Client: The target is an Hpt domain-containing protein.

Target sequence: MNTVTVLECNRSPLMDPAPLSEIYRDLGDKVAEETICRALEDLAIRLNRLQDIRAIAEFDELTRQANRMAAVAQGIGLTEVSTAARHVAVCAQQKNGVALEATLCRLERGFDLAISQVWDFRDF

Starting minibinder: MEPEELRELIKELQALQEILIEGEPTEEERKRIKEVADKAASILENDPEAAEAFKLAFDDDLIIRIN

Here is the predicted structure of the unmutated complex.
Amino acid sequence: MNTVTVLECNRSPLMDPAPLSEIYRDLGDKVAEETICRALEDLAIRLNRLQDIRAIAEFDELTRQANRMAAVAQGIGLTEVSTAARHVAVCAQQKNGVALEATLCRLERGFDLAISQVWDFRDF
Amino acid sequence: MEPEELRELIKELQALQEILIEGEPTEEERKRIKEVADKAASILENDPEAAEAFKLAFDDDLIIRIN
Repeated sequence: MNTVTVLECNRSPLMDPAPLSEIYRDLGDKVAEETICRALEDLAIRLNRLQDIRAIAEFDELTRQANRMAAVAQGIGLTEVSTAARHVAVCAQQKNGVALEATLCRLERGFDLAISQVWDFRDF
Repeated sequence: MEPEELRELIKELQALQEILIEGEPTEEERKRIKEVADKAASILENDPEAAEAFKLAFDDDLIIRIN
């Protein structure tokens, strides 16, 4: 009766804009957009690969590939994707199946949101 | 709890997080928020493994409080 459950919601920034700003500055709009689109396509492929590797329980490979995805994401400023991928790698190394599923959910959602953020950045 | 049950709960919470960030939930959304928050609070209180997984899924971006 007197107990109330409350969801308190905050969201850290999904990306650091500096890497994208640098790419646009160095390459110009057209080449930068092509480069960024290729990087997003690469990340999508890597995410699918992580799901495939997880399905066959190759935890050492999952750890390596998750860390590689995190590095690629960090390189274009997708900090939420990078963080989630690092958590996947840690959980894979520990063979912690429950936490691994949770961190994969975070990574999947983080990538979907990152696509929207990159589009918003383009419009600036 | 089973990994698949946790995955479903996390996806529900992710959707609610977006509603809360946008602000001004509808009455139906408020009811859904209440139902999922109560379910999540019960699970996290009774399952330390799920509580750890929840923390990794959200860090400090989503916090469940019982007042």

All structures and binding effects here are computed predictions, with no experimental measurements behind them.

The first variant makes Q17L and I66L in the binder, where Q17 rests against target C9 and I66 against target T3. What happens?

Consultant: It is predicted to bind worse, so the starting design remains the current lead. L17 still meets target C9, while L66 shifts to target T5. These contacts don't reveal which mutation is responsible.

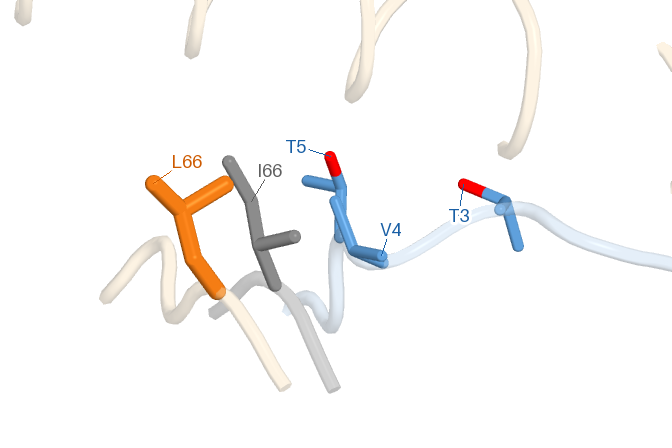
I66L beside target T3, V4 and T5, with the old side chain gray, the new one orange and target residues blue. Each close-up shows one of several predicted models, with close polar atoms joined by dashes; the text follows the consensus of the predictions, so the two can differ.

Client: What about I33V with L62F? Both original residues touch target L7, and L62 also reaches target C9.

Consultant: Predicted affinity is lower, and neither is kept. F62 retains both neighbors and binder Q14 gains a backbone hydrogen bond with target R109, but V33 only grazes target L7. Looser packing or an awkward fit of the ring may be the cost.

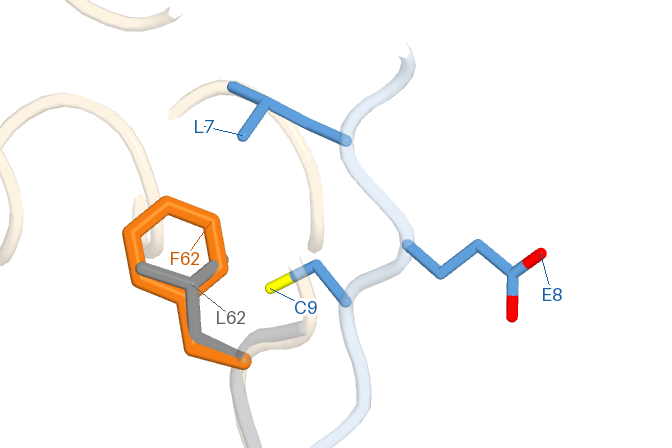
L62F beside target L7, E8 and C9.

Client: Next come Q17H and D59G. Q17 lies against target C9, and D59, in a loop, forms a salt bridge with target R106.

Consultant: This variant is predicted to bind better and becomes the current lead. H17 keeps the C9 contact and hydrogen-bonds to target R109 and the backbone of target N10, while G59 gives up the salt bridge. Histidine can both donate and accept hydrogen bonds, which may suit this site as leucine cannot, though glycine could also relax the loop.

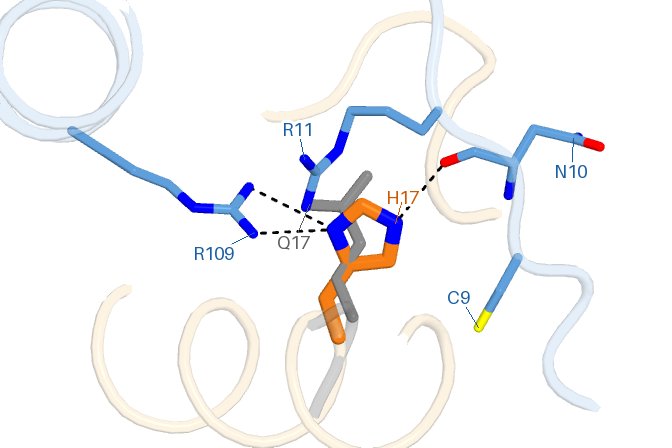
Q17H among target C9, N10, R11 and R109.

Client: And A41D with L62A? A41, in the second helix, brushes target T5, while L62, in the binder's strand, sits against target L7.

Consultant: The pair is predicted to weaken binding greatly and is dropped. No reliable bound structure emerges, so I can only suggest that shrinking the leucine and adding a charge disturb nonpolar packing beside the target's strand.

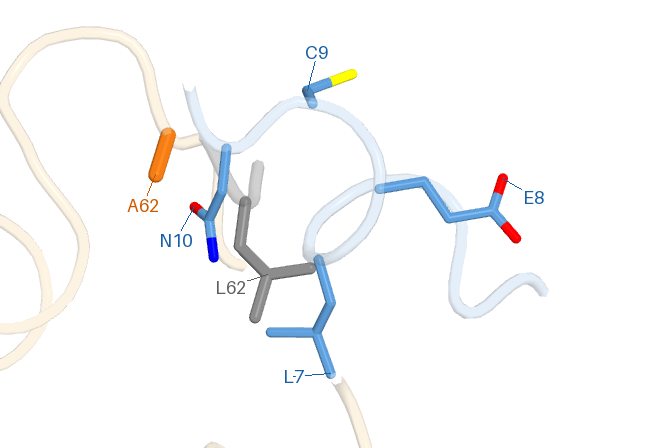
L62A near target L7, E8, C9 and N10.

Client: In the third helix, A53 contacts target V98 and F58 just reaches target R109. How do A53Y and F58D fare?

Consultant: Predicted affinity is far lower, so the current lead stands. The complex is too uncertain to show contacts. Tyrosine may crowd a small space, and aspartate may remove packing that supports the binder's fold.

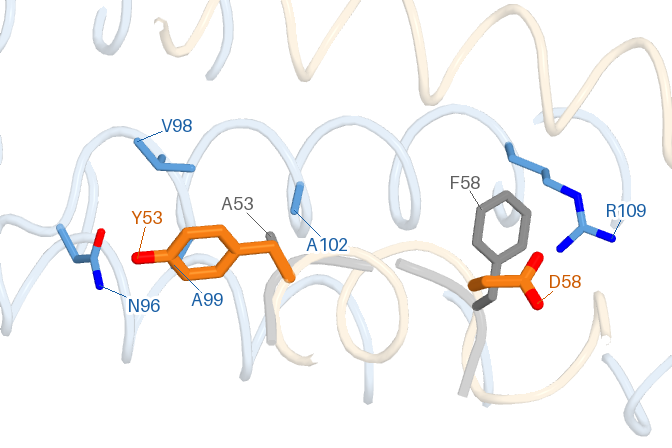
A53Y and F58D with target V98, A99, A102 and R109.

Client: What of E2S and I21L? E2 has no lasting contact with the target, and I21, in the first helix, touches target C9 and N10.

Consultant: Together they are predicted to improve binding, and both enter the current lead. S2 has no lasting contact either, while L21 lies against target N10 and R11. Leucine's shape may fit this loop better, but an effect of removing the glutamate's charge can't be excluded.

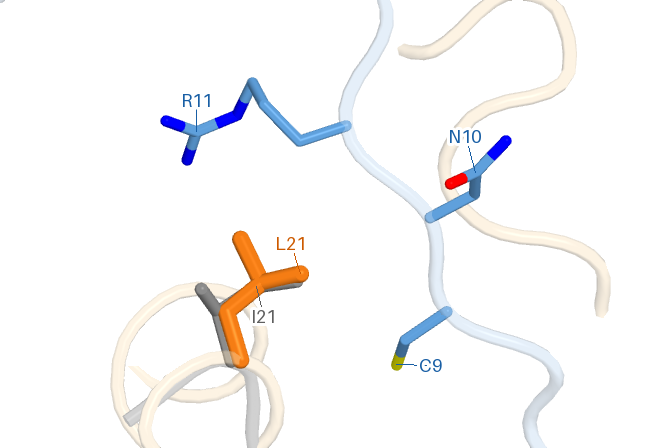
I21L beside target C9, N10 and R11.

Client: Now K11F and Q14H. K11 forms a salt bridge with target E108, while Q14 hydrogen-bonds to the backbone of target C105 and leans on target R109.

Consultant: This variant is predicted to bind much worse and is set aside. F11 finds no stable partner. H14 touches both of glutamine's neighbors without the hydrogen bond, and binder H17 stops packing against target R109. The lost polar interactions probably matter.

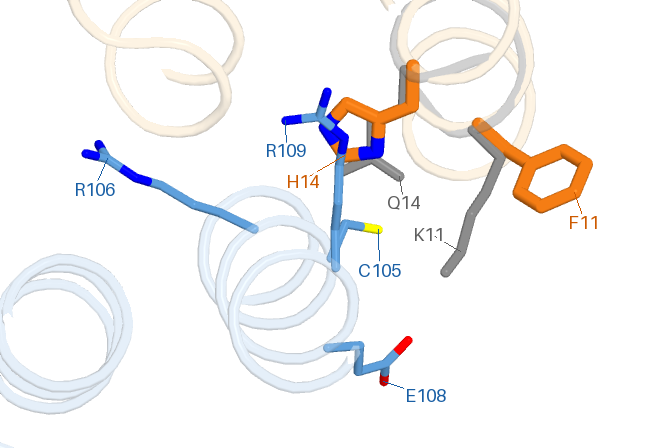
Q14H and K11F with target C105, R106, E108 and R109.

Client: How about A53I with D61Y? A53 meets target V98. D61 lies along the target loop from N10 to S12, pairing backbones with N10 and hydrogen-bonding to S12.

Consultant: They are predicted to impair binding severely, and neither is retained. The binder can't be placed with confidence. A second larger residue at position 53 hints at limited room, although tyrosine could also crowd the target loop.

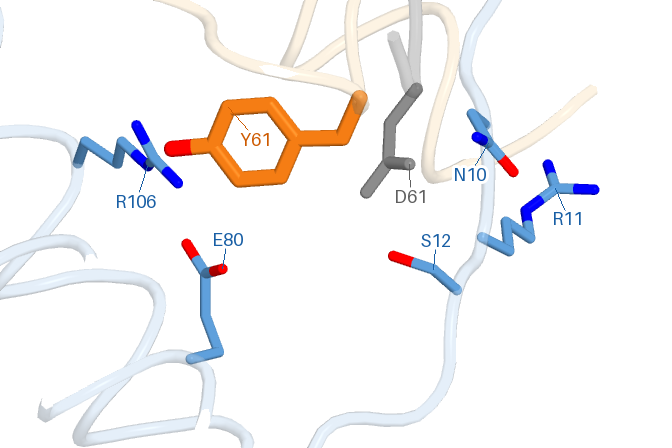
D61Y near target N10, R11, S12, E80 and R106.

Client: Next are R7Y and R65L. Binder R7 touches target C105 and forms salt bridges with target E101 and E108. R65 has one with target E8 and a backbone bond to target V6.

Consultant: Predicted affinity is much lower, leaving the current lead in place. Y7 rests on target E101 and A102, and L65 keeps the backbone bond and touches E8, but the salt bridges vanish. Binder Q14 also moves its hydrogen bond from target C105 to A102. Losing positive charges opposite acidic residues is a plausible cause.

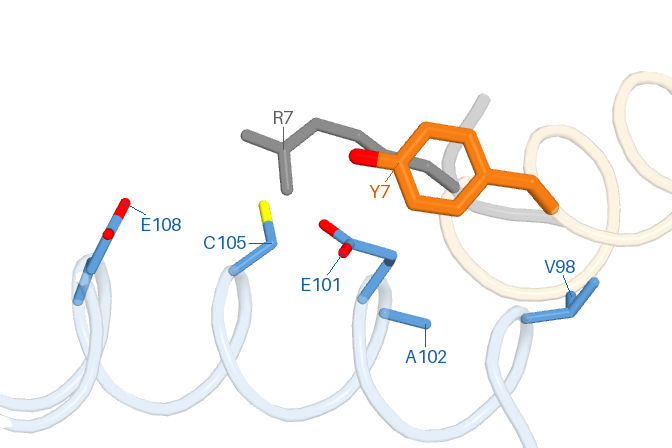
R7Y among target V98, E101, A102, C105 and E108.

Client: What do Q14R and E18M do? Q14 bonds to the backbone of target C105, and E18 forms salt bridges with target R11 and R109.

Consultant: They are predicted to weaken binding sharply and are discarded. There is no trustworthy arrangement to inspect, but removing a negative charge and adding a positive one near the target's arginines could create repulsion.

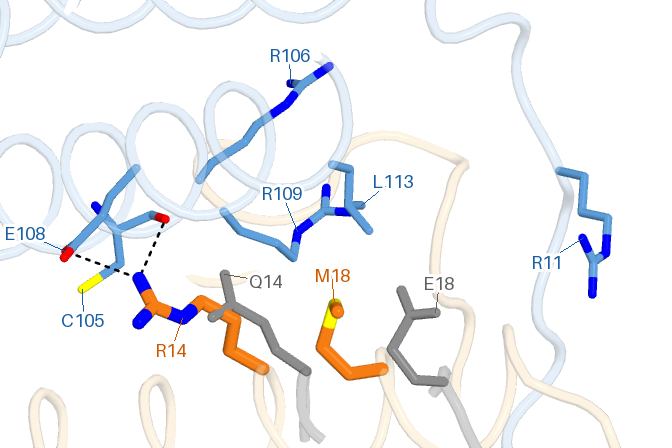
Q14R and E18M with target R11, C105, R106 and R109.

Client: Suppose Q14R comes with R7K instead, changing the partner of target C105 and R109 along with the partner of target E101 and E108?

Consultant: That is also predicted to bind far worse, with no dependable complex, so it is dropped. Binder E18 is intact and lysine preserves the charge at position 7, so suspicion falls on Q14R, though it is never tested alone.

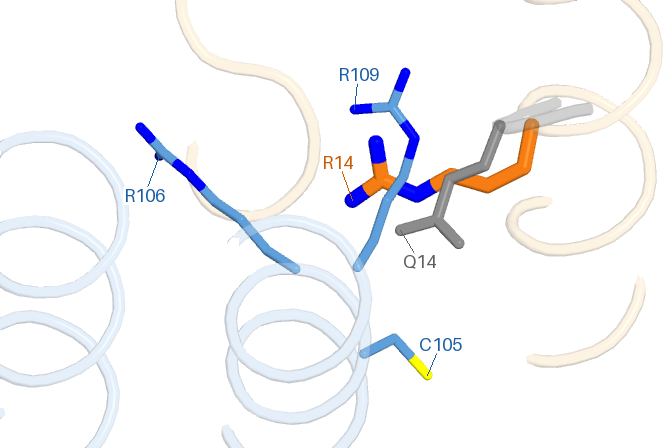
Q14R beside target C105, R106 and R109.

Client: And L6V with F58D? Binder L6 sits against target V98, and F58 skims target R109.

Consultant: Predicted affinity is far lower, and the current lead is unchanged. The binder's placement is again unresolved. Both variants containing F58D behave this way, which suggests a structural role for the phenylalanine, but the shorter valine may contribute.

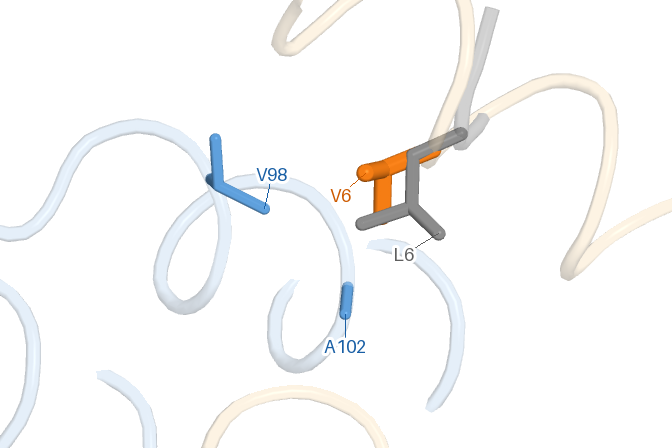
L6V near target V98 and A102.

Client: Consider L21V and L56R. L21 touches target N10 and R11, while L56 lies on target H87 and T103 and has a backbone hydrogen bond with target R106.

Consultant: The variant is predicted to bind worse and isn't adopted. V21 keeps only the R11 contact. R56 hydrogen-bonds to target H87, reaches target C91 and retains its T103 and R106 contacts. The new bond may not repay the cost of partly burying a charge, or the reduced packing at position 21.

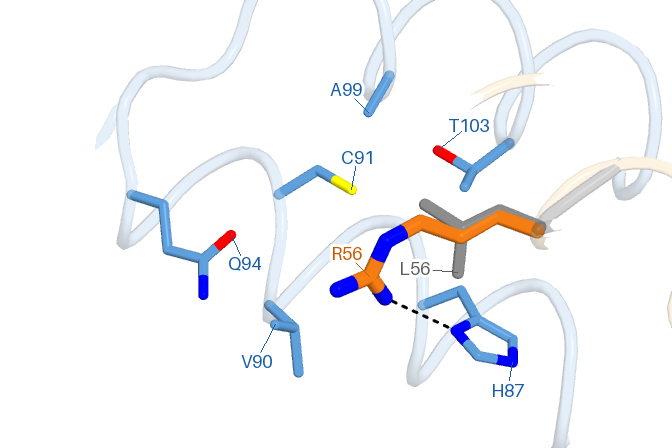
L56R among target H87, C91, A99 and T103.

Client: What about D38Y and G59P? D38 hydrogen-bonds to target T5, and G59 makes only glancing contact with target R106.

Consultant: They are predicted to impair binding greatly, so neither stays. P59 rests against R106, but Y38 loses the hydrogen bond and merely brushes target N2, T3 and V4. Binder R65 switches its backbone bond from target V6 to T5, suggesting that the strand pairing is distorted. Either the bulky ring or the rigid proline could cause that.

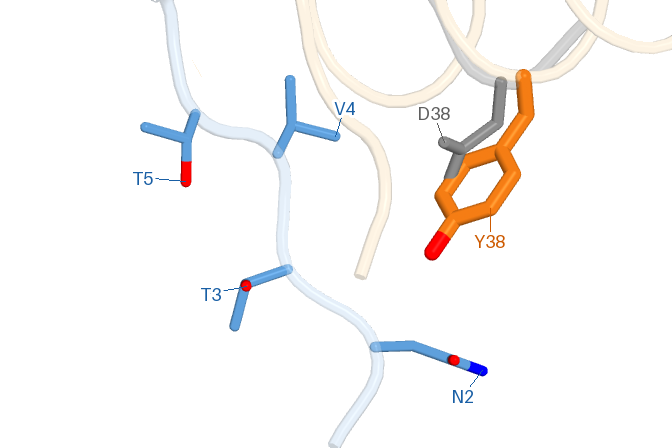
D38Y beside target N2, T3, V4 and T5.

Client: Now E18Y and L20Q. E18 pairs with the charges of target R11 and R109, and L20 covers target L7 and C9.

Consultant: Predicted affinity is much lower, and the current lead holds. No credible bound structure is available. The likely costs are the loss of an acid beside the arginines and the arrival of a polar amide on a nonpolar patch.

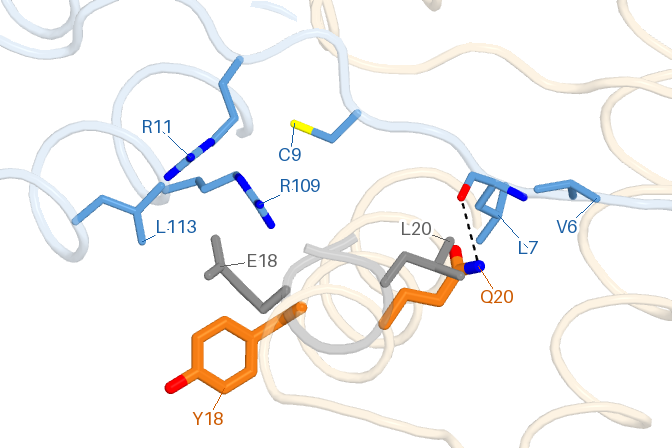
E18Y and L20Q with target L7, C9, R11 and R109.

Client: How does Q14H fare with I66A? Q14 has its hydrogen bond to the backbone of target C105, and I66 touches target T3.

Consultant: This pair is predicted to bind far worse and is left behind. A66 still reaches T3, while H14 again contacts target C105 and R109 without the hydrogen bond. Every variant replacing Q14 suffers heavily, so that bond looks important, although each carries a second mutation.

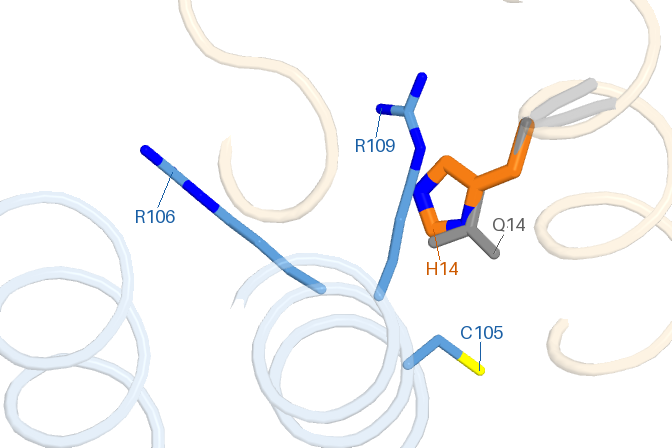
Q14H beside target C105, R106 and R109.

Client: What about L6M and N67Q? Binder L6 contacts target V98, and N67 pairs its backbone with target V4.

Consultant: They are predicted to strengthen binding, and the variant becomes the current lead. M6 spans target V98 and A102, while Q67 keeps the backbone bond and adds contact with target V6. Binder P3 and A53 gain contacts with target G97 and A99 respectively, though binder L62 leaves target L7. The longer side chains may fill the interface better, but their contributions can't be separated.

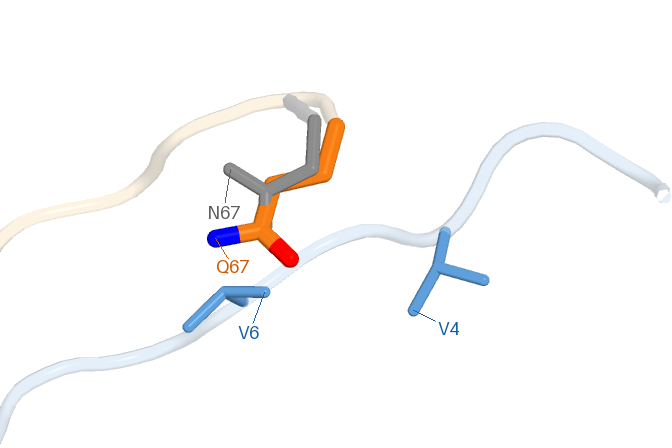
N67Q beside target V4 and V6.

Client: Next, I10V and I63T. Binder I10 sits on target A102 and C105, and I63 pairs its backbone with target E8.

Consultant: Predicted affinity is about the same, so the current lead is retained. V10 and T63 preserve those interactions, and binder L62 regains target L7. Valine appears large enough here, and threonine, which suits strands, offers the same backbone as isoleucine.

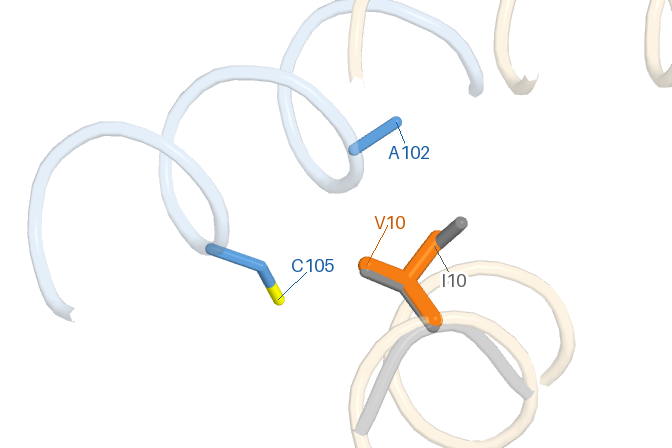
I10V beside target A102 and C105.

Client: And D61T with I66Q? D61 lies along target N10, R11 and S12, hydrogen-bonding to N10 and S12, while I66 meets target T3.

Consultant: Predicted binding is essentially unchanged, and the mutations aren't carried forward. T61 keeps only the backbone bond to N10, Q66 lightly touches target T3 through T5, and binder L21 gains a backbone hydrogen bond with target R11. The bonds to S12 seem dispensable in this setting.

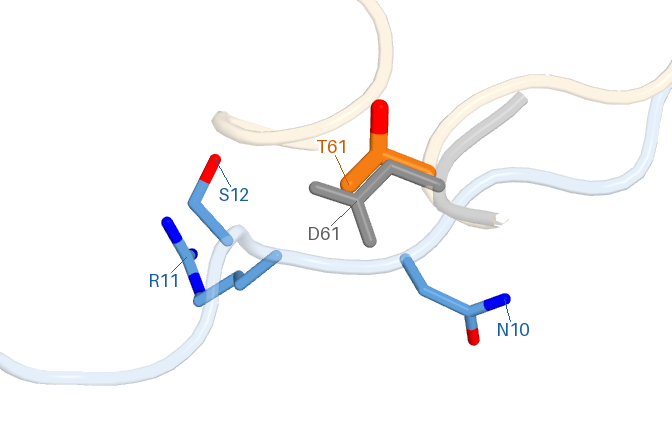
D61T beside target N10, R11 and S12.

Client: Which design comes out best overall?

Consultant: The one carrying E2S, L6M, Q17H, I21L, D59G and N67Q. It is predicted to bind far better than the starting design, and its interface is modelled with confidence.

Final sequence: MSPEEMRELIKELQALHEILLEGEPTEEERKRIKEVADKAASILENDPEAAEAFKLAFGDDLIIRIQ

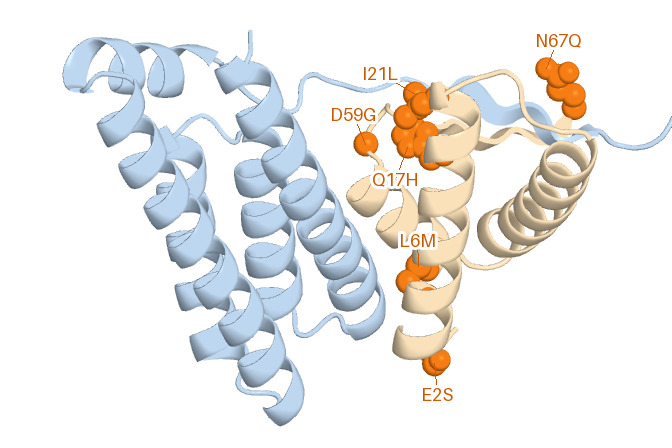
The whole final complex, with the target pale blue, the binder pale orange and side chains that differ from the start as orange spheres.

Client: So what does this target want from a binder?

Consultant: The predictions favor a first helix that matches the target's charges: binder R7 and K11 facing the acidic patch of target E101 and E108, and binder E18 facing target R11 and R109. Between them, they favor glutamine at 14, bonded to the backbone of target C105, and histidine at 17, linking target N10 and R109.

They also favor nonpolar packing, with methionine at 6, isoleucine or valine at 10 and a small alanine at 53 along the target helix from V98 to C105. Leucines at 20 and 21 cover target C9 to R11, and leucine at 56 meets target H87 and T103. Binder positions 61, 63, 65 and 67 pair backbones with target N10, E8, V6 and V4, and some side chains along this stretch can vary.

Because the mutations come in pairs, lessons about single positions are inferences. Still, the predictions argue against replacing binder Q14, removing the first helix's salt bridges, adding bulk at 53, putting polar or charged residues at 20, 56 or 58, or disturbing the strand pairing.